# Designing a minibinder against a TauD/TfdA family dioxygenase

The surface this binder covers is built mostly of loops, with some strand and helix alongside. It is rich in arginine, with leucine and glutamine side chains and exposed backbone in between. It belongs to a TauD/TfdA family dioxygenase from Pseudomonadota.

Target sequence: MTMKHSEDECSPPTVAAALATNGYVLLKEYLPSLTAVNAFNELGEIDVVDGLAPIQQLIPKNLSDAPPNTYSGNFGTGEFPLHTDLAHWARPPRYLALRCASGKADVATLLYDGQLLMNQFGIDELRKVLVQPRRPMNNGKQLLRLVERADSVGTFRIRWDSLYLRPATQSSAEVFAQMLHFTMNANSVEIILLRKGDTLLIDNWRMLHGRSSTNHNALTRHIERAYMGSIT

Starting binder: MLKFKQISNNKDQTVFEVEFGNKEANLGRSNDSDITFTIALYEDDMLVSQSSSKDKAEMAKILRKFLKDADEDDLDDILKEWLGE

A model of the two together, with the target as the first chain:
Amino acid sequence: MTMKHSEDECSPPTVAAALATNGYVLLKEYLPSLTAVNAFNELGEIDVVDGLAPIQQLIPKNLSDAPPNTYSGNFGTGEFPLHTDLAHWARPPRYLALRCASGKADVATLLYDGQLLMNQFGIDELRKVLVQPRRPMNNGKQLLRLVERADSVGTFRIRWDSLYLRPATQSSAEVFAQMLHFTMNANSVEIILLRKGDTLLIDNWRMLHGRSSTNHNALTRHIERAYMGSIT
Amino acid sequence: MLKFKQISNNKDQTVFEVEFGNKEANLGRSNDSDITFTIALYEDDMLVSQSSSKDKAEMAKILRKFLKDADEDDLDDILKEWLGE
Repeated sequence: MTMKHSEDECSPPTVAAALATNGYVLLKEYLPSLTAVNAFNELGEIDVVDGLAPIQQLIPKNLSDAPPNTYSGNFGTGEFPLHTDLAHWARPPRYLALRCASGKADVATLLYDGQLLMNQFGIDELRKVLVQPRRPMNNGKQLLRLVERADSVGTFRIRWDSLYLRPATQSSAEVFAQMLHFTMNANSVEIILLRKGDTLLIDNWRMLHGRSSTNHNALTRHIERAYMGSIT
Repeated sequence: MLKFKQISNNKDQTVFEVEFGNKEANLGRSNDSDITFTIALYEDDMLVSQSSSKDKAEMAKILRKFLKDADEDDLDDILKEWLGE
């Protein structure tokens, strides 16, 4: 009794397989005539995140109204540092999807493979790093590990966000400072979301992401974001 | 073979680490006037649950249930040190 996939091994890699291998995948002009909801539903299941719409519209008009202590409120036109989304949540979403409705050629999404952080610092060292939200969630304090096992099949989750996280212990503060320096000096992959339907899928448990500096009017840049629980 | 140690005491909180076989816990006690306790439970490095409360009895119940196979006297000592009972 042998489990074989020989017929499937001749097929091109699936989106899910590419995502599992690289931690991200760029789909150029993916179903550009569909709505974001319909296009994302072709790729997998949209994750319901409490307090967020299923599809978030990231446009300049909404960004100008951003509250203080958001990335827009703290970084303006500067580079958004490398982070994972919702890092201050006990269970961050697995996948992030970014879909271009209208793009700008000189604004890049930055990507950095968190496996390189685990290689640099060691998984055993990073699992001992305790962090907590800078602002309490649901009126409670939390103790979160920087790296943790996320499932029974050997998936690890990294959480990183220098804005929303602070170290919880002195030994964690020392590692946190080293991580901050390392991530601020990291060589990132740059991805341009330019054309309608350009879609970037990111494994949010593995990849750190950010945004390059912009010195241009961002009125034409419109990105649609969803968190995804699974990718087909 | 329950292992227990204080791993931090700073302006915000005191933090303890508990290990029992494949089970681990991180225990917090805030150092302000409105004391809040925090507990994070791990099994095989996976987060099982996390909560915080001012209710000592609730926190003790969570840890006792998680470590029900540990030596009761050692667990009582941990709860006394963490919760101040």

The binder is an 85-residue miniprotein that meets the target through its strands and their connecting loops. All structures and binding outcomes here are computer predictions, not measurements.

Each trial makes one or more replacements in the current lead, initially the starting binder, and is judged against it. Replaced residues always belong to the binder, and every residue numbered 90 or above belongs to the target.

## Trial 1: Asn26 to Ser, Asp44 to Leu, Met46 to Glu

We annotate these replacements as strongly affinity-reducing in the prediction. In the lead, Asn26 in strand 3 rests against target Leu130, Asp44 in a loop makes a backbone hydrogen bond to Arg149, and Met46 in strand 5 lies against Arg149 and Asp151. The variant has no reliable placement on the target, so its contacts cannot be read and no single replacement can be blamed. We keep the starting binder.

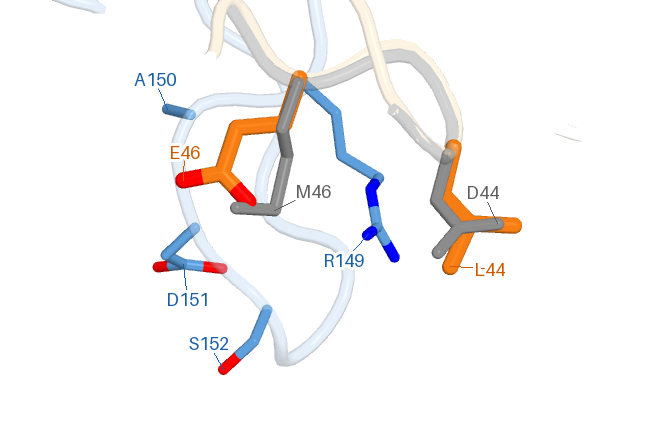
Met46 to Glu and Asp44 to Leu near target Arg149, Ala150, Asp151 and Ser152, with old side chains gray, new ones orange and target residues blue. Here and below, any dashes link polar atoms that lie close in one sampled model; the text counts only contacts that most of the models share.

## Trial 2: Tyr42 to Phe

As a result of Tyr42 to Phe, much predicted affinity is lost. Both rings pack against target Arg145 from strand 4, so the contacts do not explain the drop. Only a hydroxyl is removed, which suggests that a polar tip matters beside this charged residue. The lead retains tyrosine.

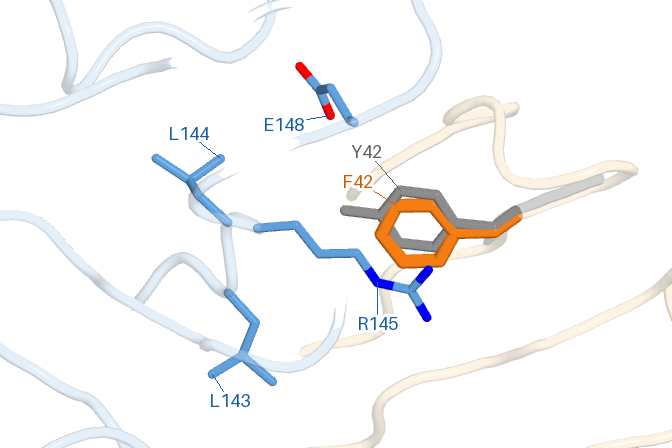
Tyr42 to Phe with target Leu143, Leu144, Arg145 and Glu148.

## Trial 3: Leu27 to Tyr

With Leu27 to Tyr in place, the binder is predicted to bind about as well as before. Either side chain only grazes target Leu143 from strand 3, which probably leaves the larger ring little to contribute. Neighboring Asn26 gains a hydrogen bond to Arg145, without evident benefit. The lead is unchanged.

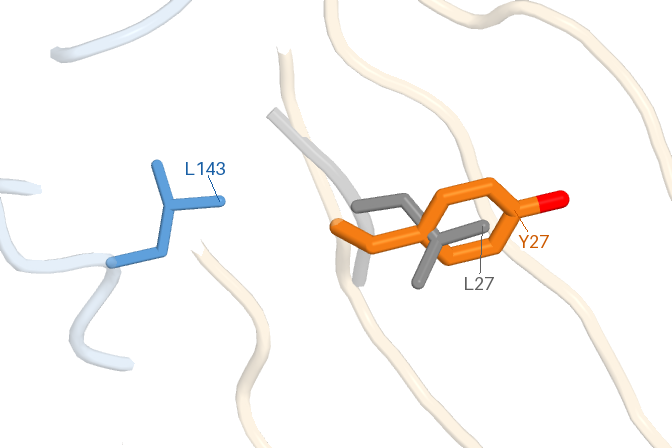
Leu27 to Tyr beside target Leu143.

## Trial 4: Thr38 to His

The predicted verdict on the Thr38 to His variant is an impaired binder. Threonine, in strand 4, packs against target Gln142 and Leu143. Histidine keeps that packing, extends it to Lys141, and hydrogen-bonds to the backbone of Lys141 and Leu143. Binder Asp12 also gains a backbone hydrogen bond to Lys141.

However, binder Gln50 loses its hydrogen bond to the Leu143 backbone. The imidazole may be displacing a more useful interaction, so added contacts need not mean a better fit. Histidine is not adopted.

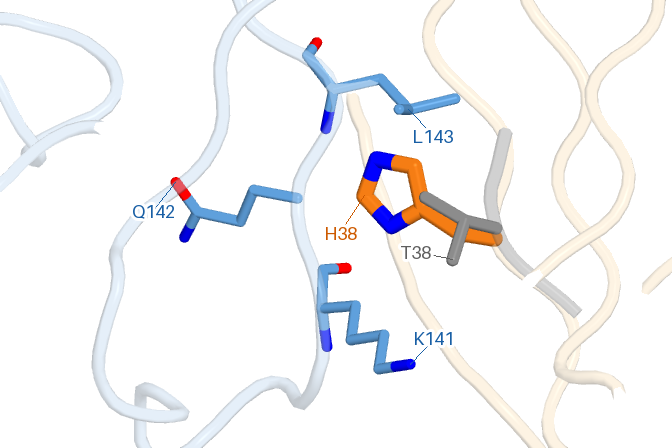
Thr38 to His with target Lys141, Gln142 and Leu143.

## Trial 5: Glu24 to Gln, Asn26 to Leu, Tyr42 to Glu

This set is annotated as affinity-neutral in the prediction. Neutralizing Glu24 in strand 3 removes its salt bridges to target Arg127 and Arg145, while Leu26 sits against Leu130 as asparagine did. Glu42 preserves the packing on Arg145 and adds a salt bridge to it, and binder Glu17 now pairs with that arginine too.

Plausibly, the new charge pairs offset the lost ones. Position 42 can evidently do without a ring in this combination, consistent with a preference for a polar end. The lead stays.

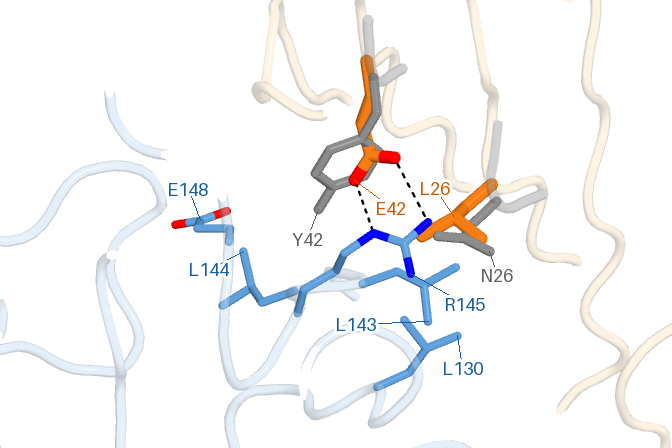
Asn26 to Leu and Tyr42 to Glu with target Leu130, Leu143, Arg145 and Glu148.

## Trial 6: Asp44 to Phe

Asp44 to Phe brings a large loss of predicted affinity. Aspartate's link to target Arg149 is a backbone hydrogen bond, and the variant cannot be placed with confidence, so contacts offer little explanation. Leucine here was also part of a much poorer variant in trial 1. The loop may need a small polar residue to hold its shape, and we keep aspartate.

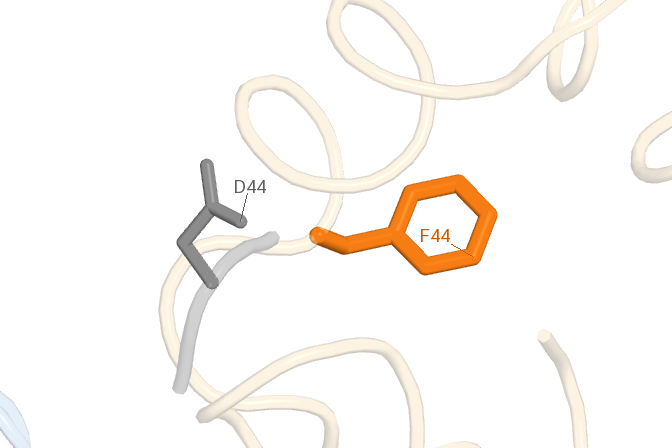
Asp44 to Phe, overlaid on the earlier design's pose, with no target residue near enough to be drawn.

## Trial 7: Leu27 to Arg, Leu47 to Ile, Gln50 to Ser

With these replacements, the binder is expected to bind far worse. In the lead, Leu27 brushes target Leu143, and Leu47 in strand 5 lightly contacts Ala90, Glu148 and Arg149. Gln50, also in strand 5, packs against Gln142 and hydrogen-bonds to the Leu143 backbone.

No dependable binding arrangement emerges for the variant. Serine may be too short to do glutamine's job, and arginine adds positive charge near a basic surface, but the trial cannot separate these effects. None of the replacements is kept.

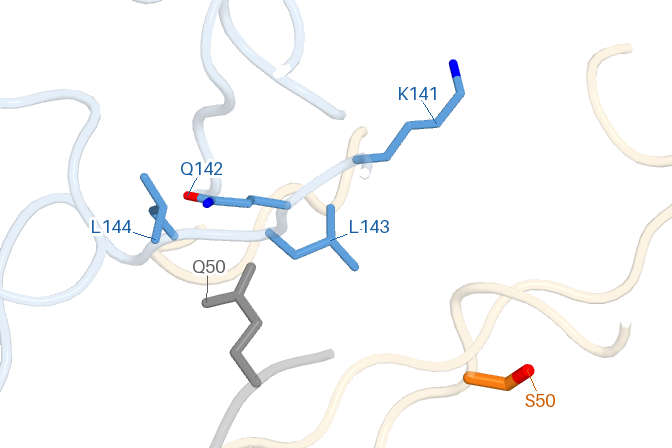
Gln50 to Ser, overlaid on the earlier design's pose, with target Lys141, Gln142, Leu143 and Leu144.

## Trial 8: Asp45 to Gly

For the Asp45 to Gly variant, the predicted verdict is an improved binder. This loop residue gives up its salt bridge to target Arg127 but keeps its backbone-to-backbone hydrogen bond with Arg149. Elsewhere, binder Asn26 gains a hydrogen bond to Arg145, and Met46 gains packing against Ala150.

Glycine can adopt backbone angles that are costly for other residues, so it may let the loop settle more comfortably. That would outweigh a salt bridge, which is often worth little when exposed to water. This variant becomes the current lead.

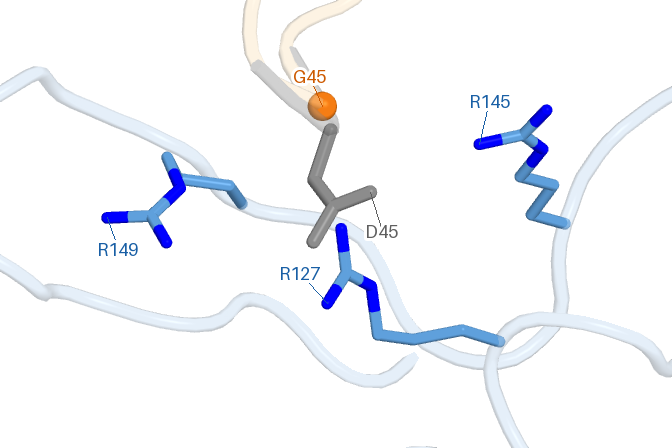
Asp45 to Gly with target Arg127, Arg145 and Arg149.

## Trial 9: Ser8 to Gly, Asn10 to Ile, Gln50 to Phe

The prediction marks this combination as strongly affinity-reducing. In strand 1, Gly8 loses most of serine's contact with target Thr169, while Ile10 packs against Ala168 and Thr169, which asparagine only skimmed. Phe50 still lies against Gln142 but loses both the packing and the hydrogen bond to Leu143.

Binder Ser52 also loses its hydrogen bond to the Lys141 backbone, while Thr38 gains one. Phenylalanine's lack of a side-chain donor is a reasonable suspect, though not an isolated one. The Gly45 lead stands.

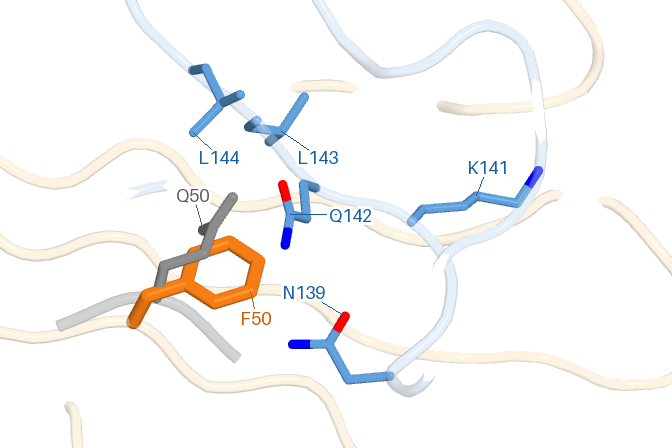
Gln50 to Phe with target Asn139, Lys141, Gln142 and Leu143.

## Trial 10: Met46 to Ile

After Met46 to Ile, predicted affinity is neither gained nor lost. The shorter, branched side chain drops the contact with target Ala150 but still covers Arg149, Asp151 and Ser152. Either nonpolar residue seems adequate for this patch. Methionine stays in the lead.

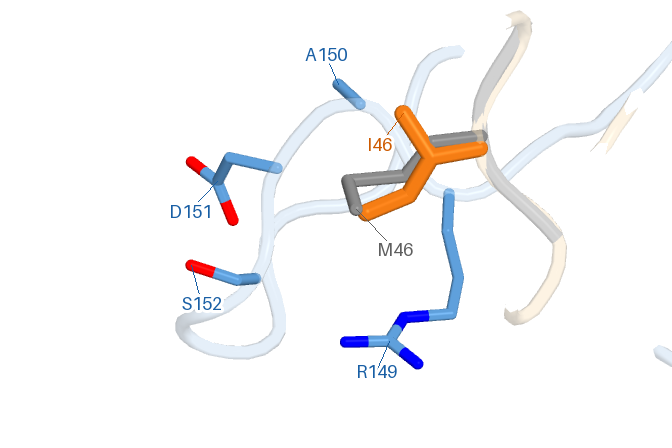
Met46 to Ile with target Arg149, Ala150, Asp151 and Ser152.

## Trial 11: Gln50 to Arg

With Gln50 to Arg in place, the binder is predicted to bind much worse. Arginine preserves the hydrogen bond to the target's Leu143 backbone but packs against Ala90 instead of Gln142 and Leu143. Binder Thr38 loses its packing on Gln142, Met46 loses Ala150, and Ser52 loses its bond to the Lys141 backbone.

New salt bridges from Glu24 to Arg127 and from Asp32 to Lys141 do not compensate. We infer that glutamine's size and neutrality matter as well as its hydrogen bond, and the lead keeps it.

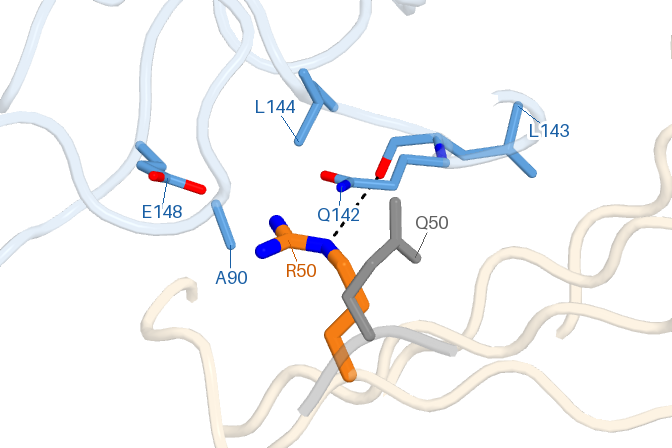
Gln50 to Arg with target Ala90, Gln142, Leu143 and Glu148.

## Trial 12: Leu27 to Ile, Ser30 to Ala, Ser52 to His

This variant is predicted to be an equivalent binder. In strand 3, Ile27 remains at the fringe of target Leu143, and Ala30 loses serine's faint contact with Lys141. In strand 5, His52 trades serine's hydrogen bonds to the Asn139 and Lys141 backbone for packing against Lys141.

Binder Thr36 and Thr38 pick up contacts with Lys141, and Gln13 bonds to the Ala168 backbone, while Asp12 loses its salt bridge to Arg166. Gains and losses appear to balance, and the lead is unchanged.

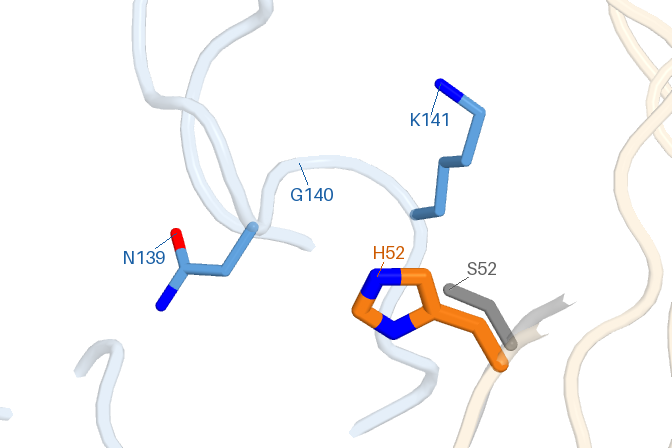
Ser52 to His with target Asn139, Gly140 and Lys141.

## Trial 13: Ser8 to Gly, Thr38 to Ile, Met46 to Ile

We annotate this set as affinity-enhancing in the prediction. Gly8 retains only a trace of the contact with target Thr169, and Ile46 again covers Arg149, Asp151 and Ser152 without Ala150. Ile38 extends threonine's packing on Gln142 and Leu143 to Lys141, and binder Gln13 gains a hydrogen bond to the Ala168 backbone.

Isoleucine is branched like threonine but offers more nonpolar surface, and, unlike histidine at 38, it leaves the Gln50 hydrogen bond intact. Since Met46 to Ile alone was neutral, Ile38 is a plausible contributor, but the gain belongs to the set. All three replacements enter the current lead.

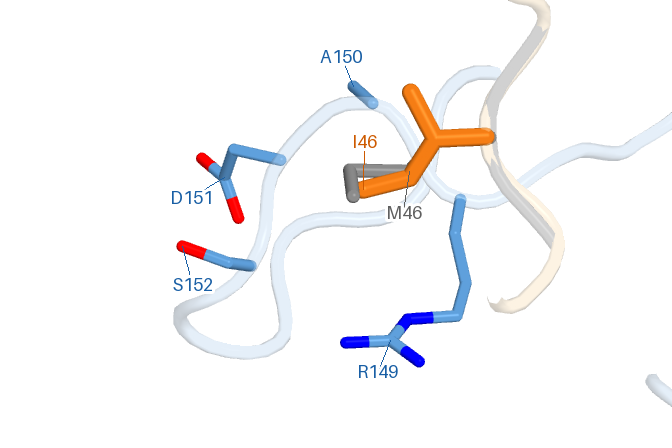
Met46 to Ile with target Arg149, Ala150, Asp151 and Ser152.

## Trial 14: Asn26 to Asp

Asn26 to Asp leaves predicted affinity essentially where it was. Packing against target Leu130 persists, and the hydrogen bond to Arg145 becomes a salt bridge. Binder Glu24 already pairs with this arginine, so another negative charge may add little. We keep asparagine.

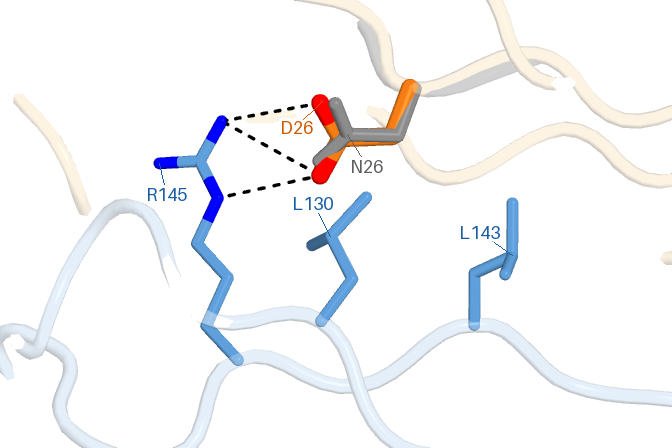
Asn26 to Asp with target Leu130, Leu143 and Arg145.

## Trial 15: Asn10 to Ser

With Asn10 to Ser, the binder is expected to bind much as before. Asparagine only just reaches target Ala168, and serine makes no lasting contact. There was apparently little to lose at this edge, and the lead stays.

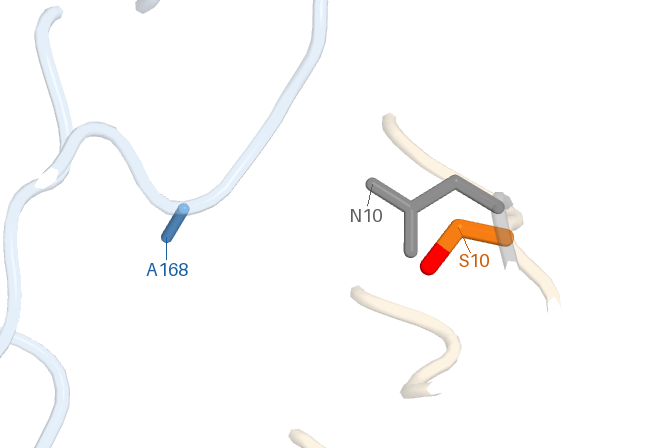
Asn10 to Ser near target Ala168.

## Trial 16: Asn10 to Phe

The predicted verdict on the Asn10 to Phe variant is an equivalent binder. In place of a slight contact with target Ala168, the ring spreads across Pro167, Ala168, Thr169, Gln170 and Ala173. Binder Val15 also gains packing against Leu143. These contacts do not explain the flat result, but small and large residues faring alike suggests a permissive position. Asparagine remains.

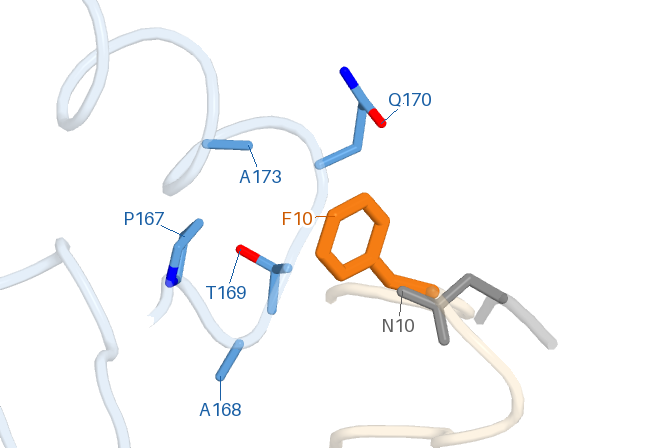
Asn10 to Phe with target Pro167, Ala168, Thr169, Gln170 and Ala173.

## Trial 17: Val15 to Ala

The prediction classes Val15 to Ala as affinity-reducing. Valine in strand 2 packs against target Thr169, which alanine hardly reaches. Binder Ile7 gains packing on Leu130, and Asn10 bonds to the Ala168 backbone, without making up the loss. Valine's branched side chain probably fills useful space and supports the strand, so it stays.

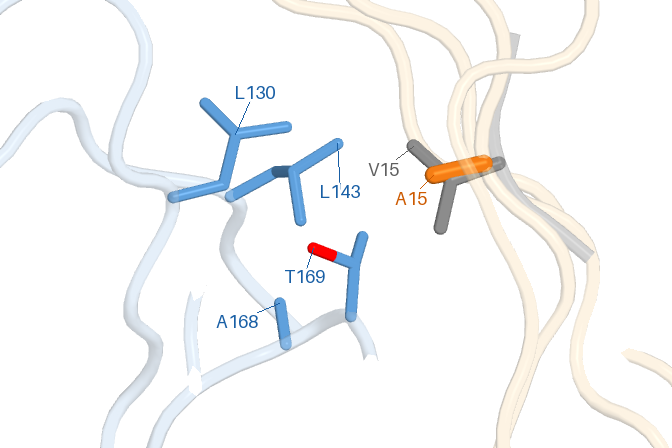
Val15 to Ala with target Leu130, Leu143, Ala168 and Thr169.

## What this target wants from a binder

The best design overall is the lead from trial 13, carrying Ser8 to Gly, Thr38 to Ile, Asp45 to Gly and Met46 to Ile. It is predicted to bind far better than the starting binder, and its modelled interface is confident.

Final binder: MLKFKQIGNNKDQTVFEVEFGNKEANLGRSNDSDITFIIALYEDGILVSQSSSKDKAEMAKILRKFLKDADEDDLDDILKEWLGE

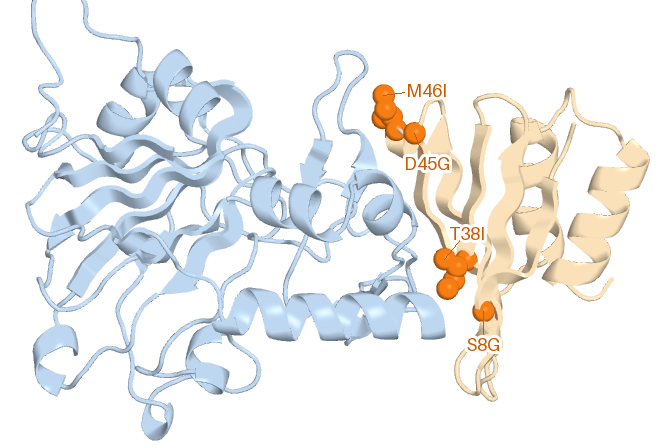
The whole final complex, with the target pale blue, the binder pale orange and side chains that differ from the start as orange spheres.

Against the target's Lys141 to Leu143 stretch, the predictions favor glutamine at binder position 50, which both packs and hydrogen-bonds to backbone. Beside it they favor a compact, branched residue at 38, with isoleucine in the best combination. Ser52 adds a hydrogen bond to the Lys141 backbone.

At target Arg145, they favor a polar-tipped residue at 42, supported by Glu24 and Asn26. Near Arg149, they favor Asp44 followed by glycine, then methionine or isoleucine at 46. Val15 supplies packing against Thr169. Asp12 pairs with Arg166, and Gln13 bonds to Gln132 and the Ala168 backbone, though neither position is tested by replacement.

The predictions argue against phenylalanine at 42 or 44, histidine at 38, arginine at 50 and alanine at 15. Larger side chains at 10 and 27 bring no predicted benefit, nor does a negative charge at 26. Despite the target's many arginines, the predictions favor close packing and well-placed backbone hydrogen bonds over simply adding salt bridges.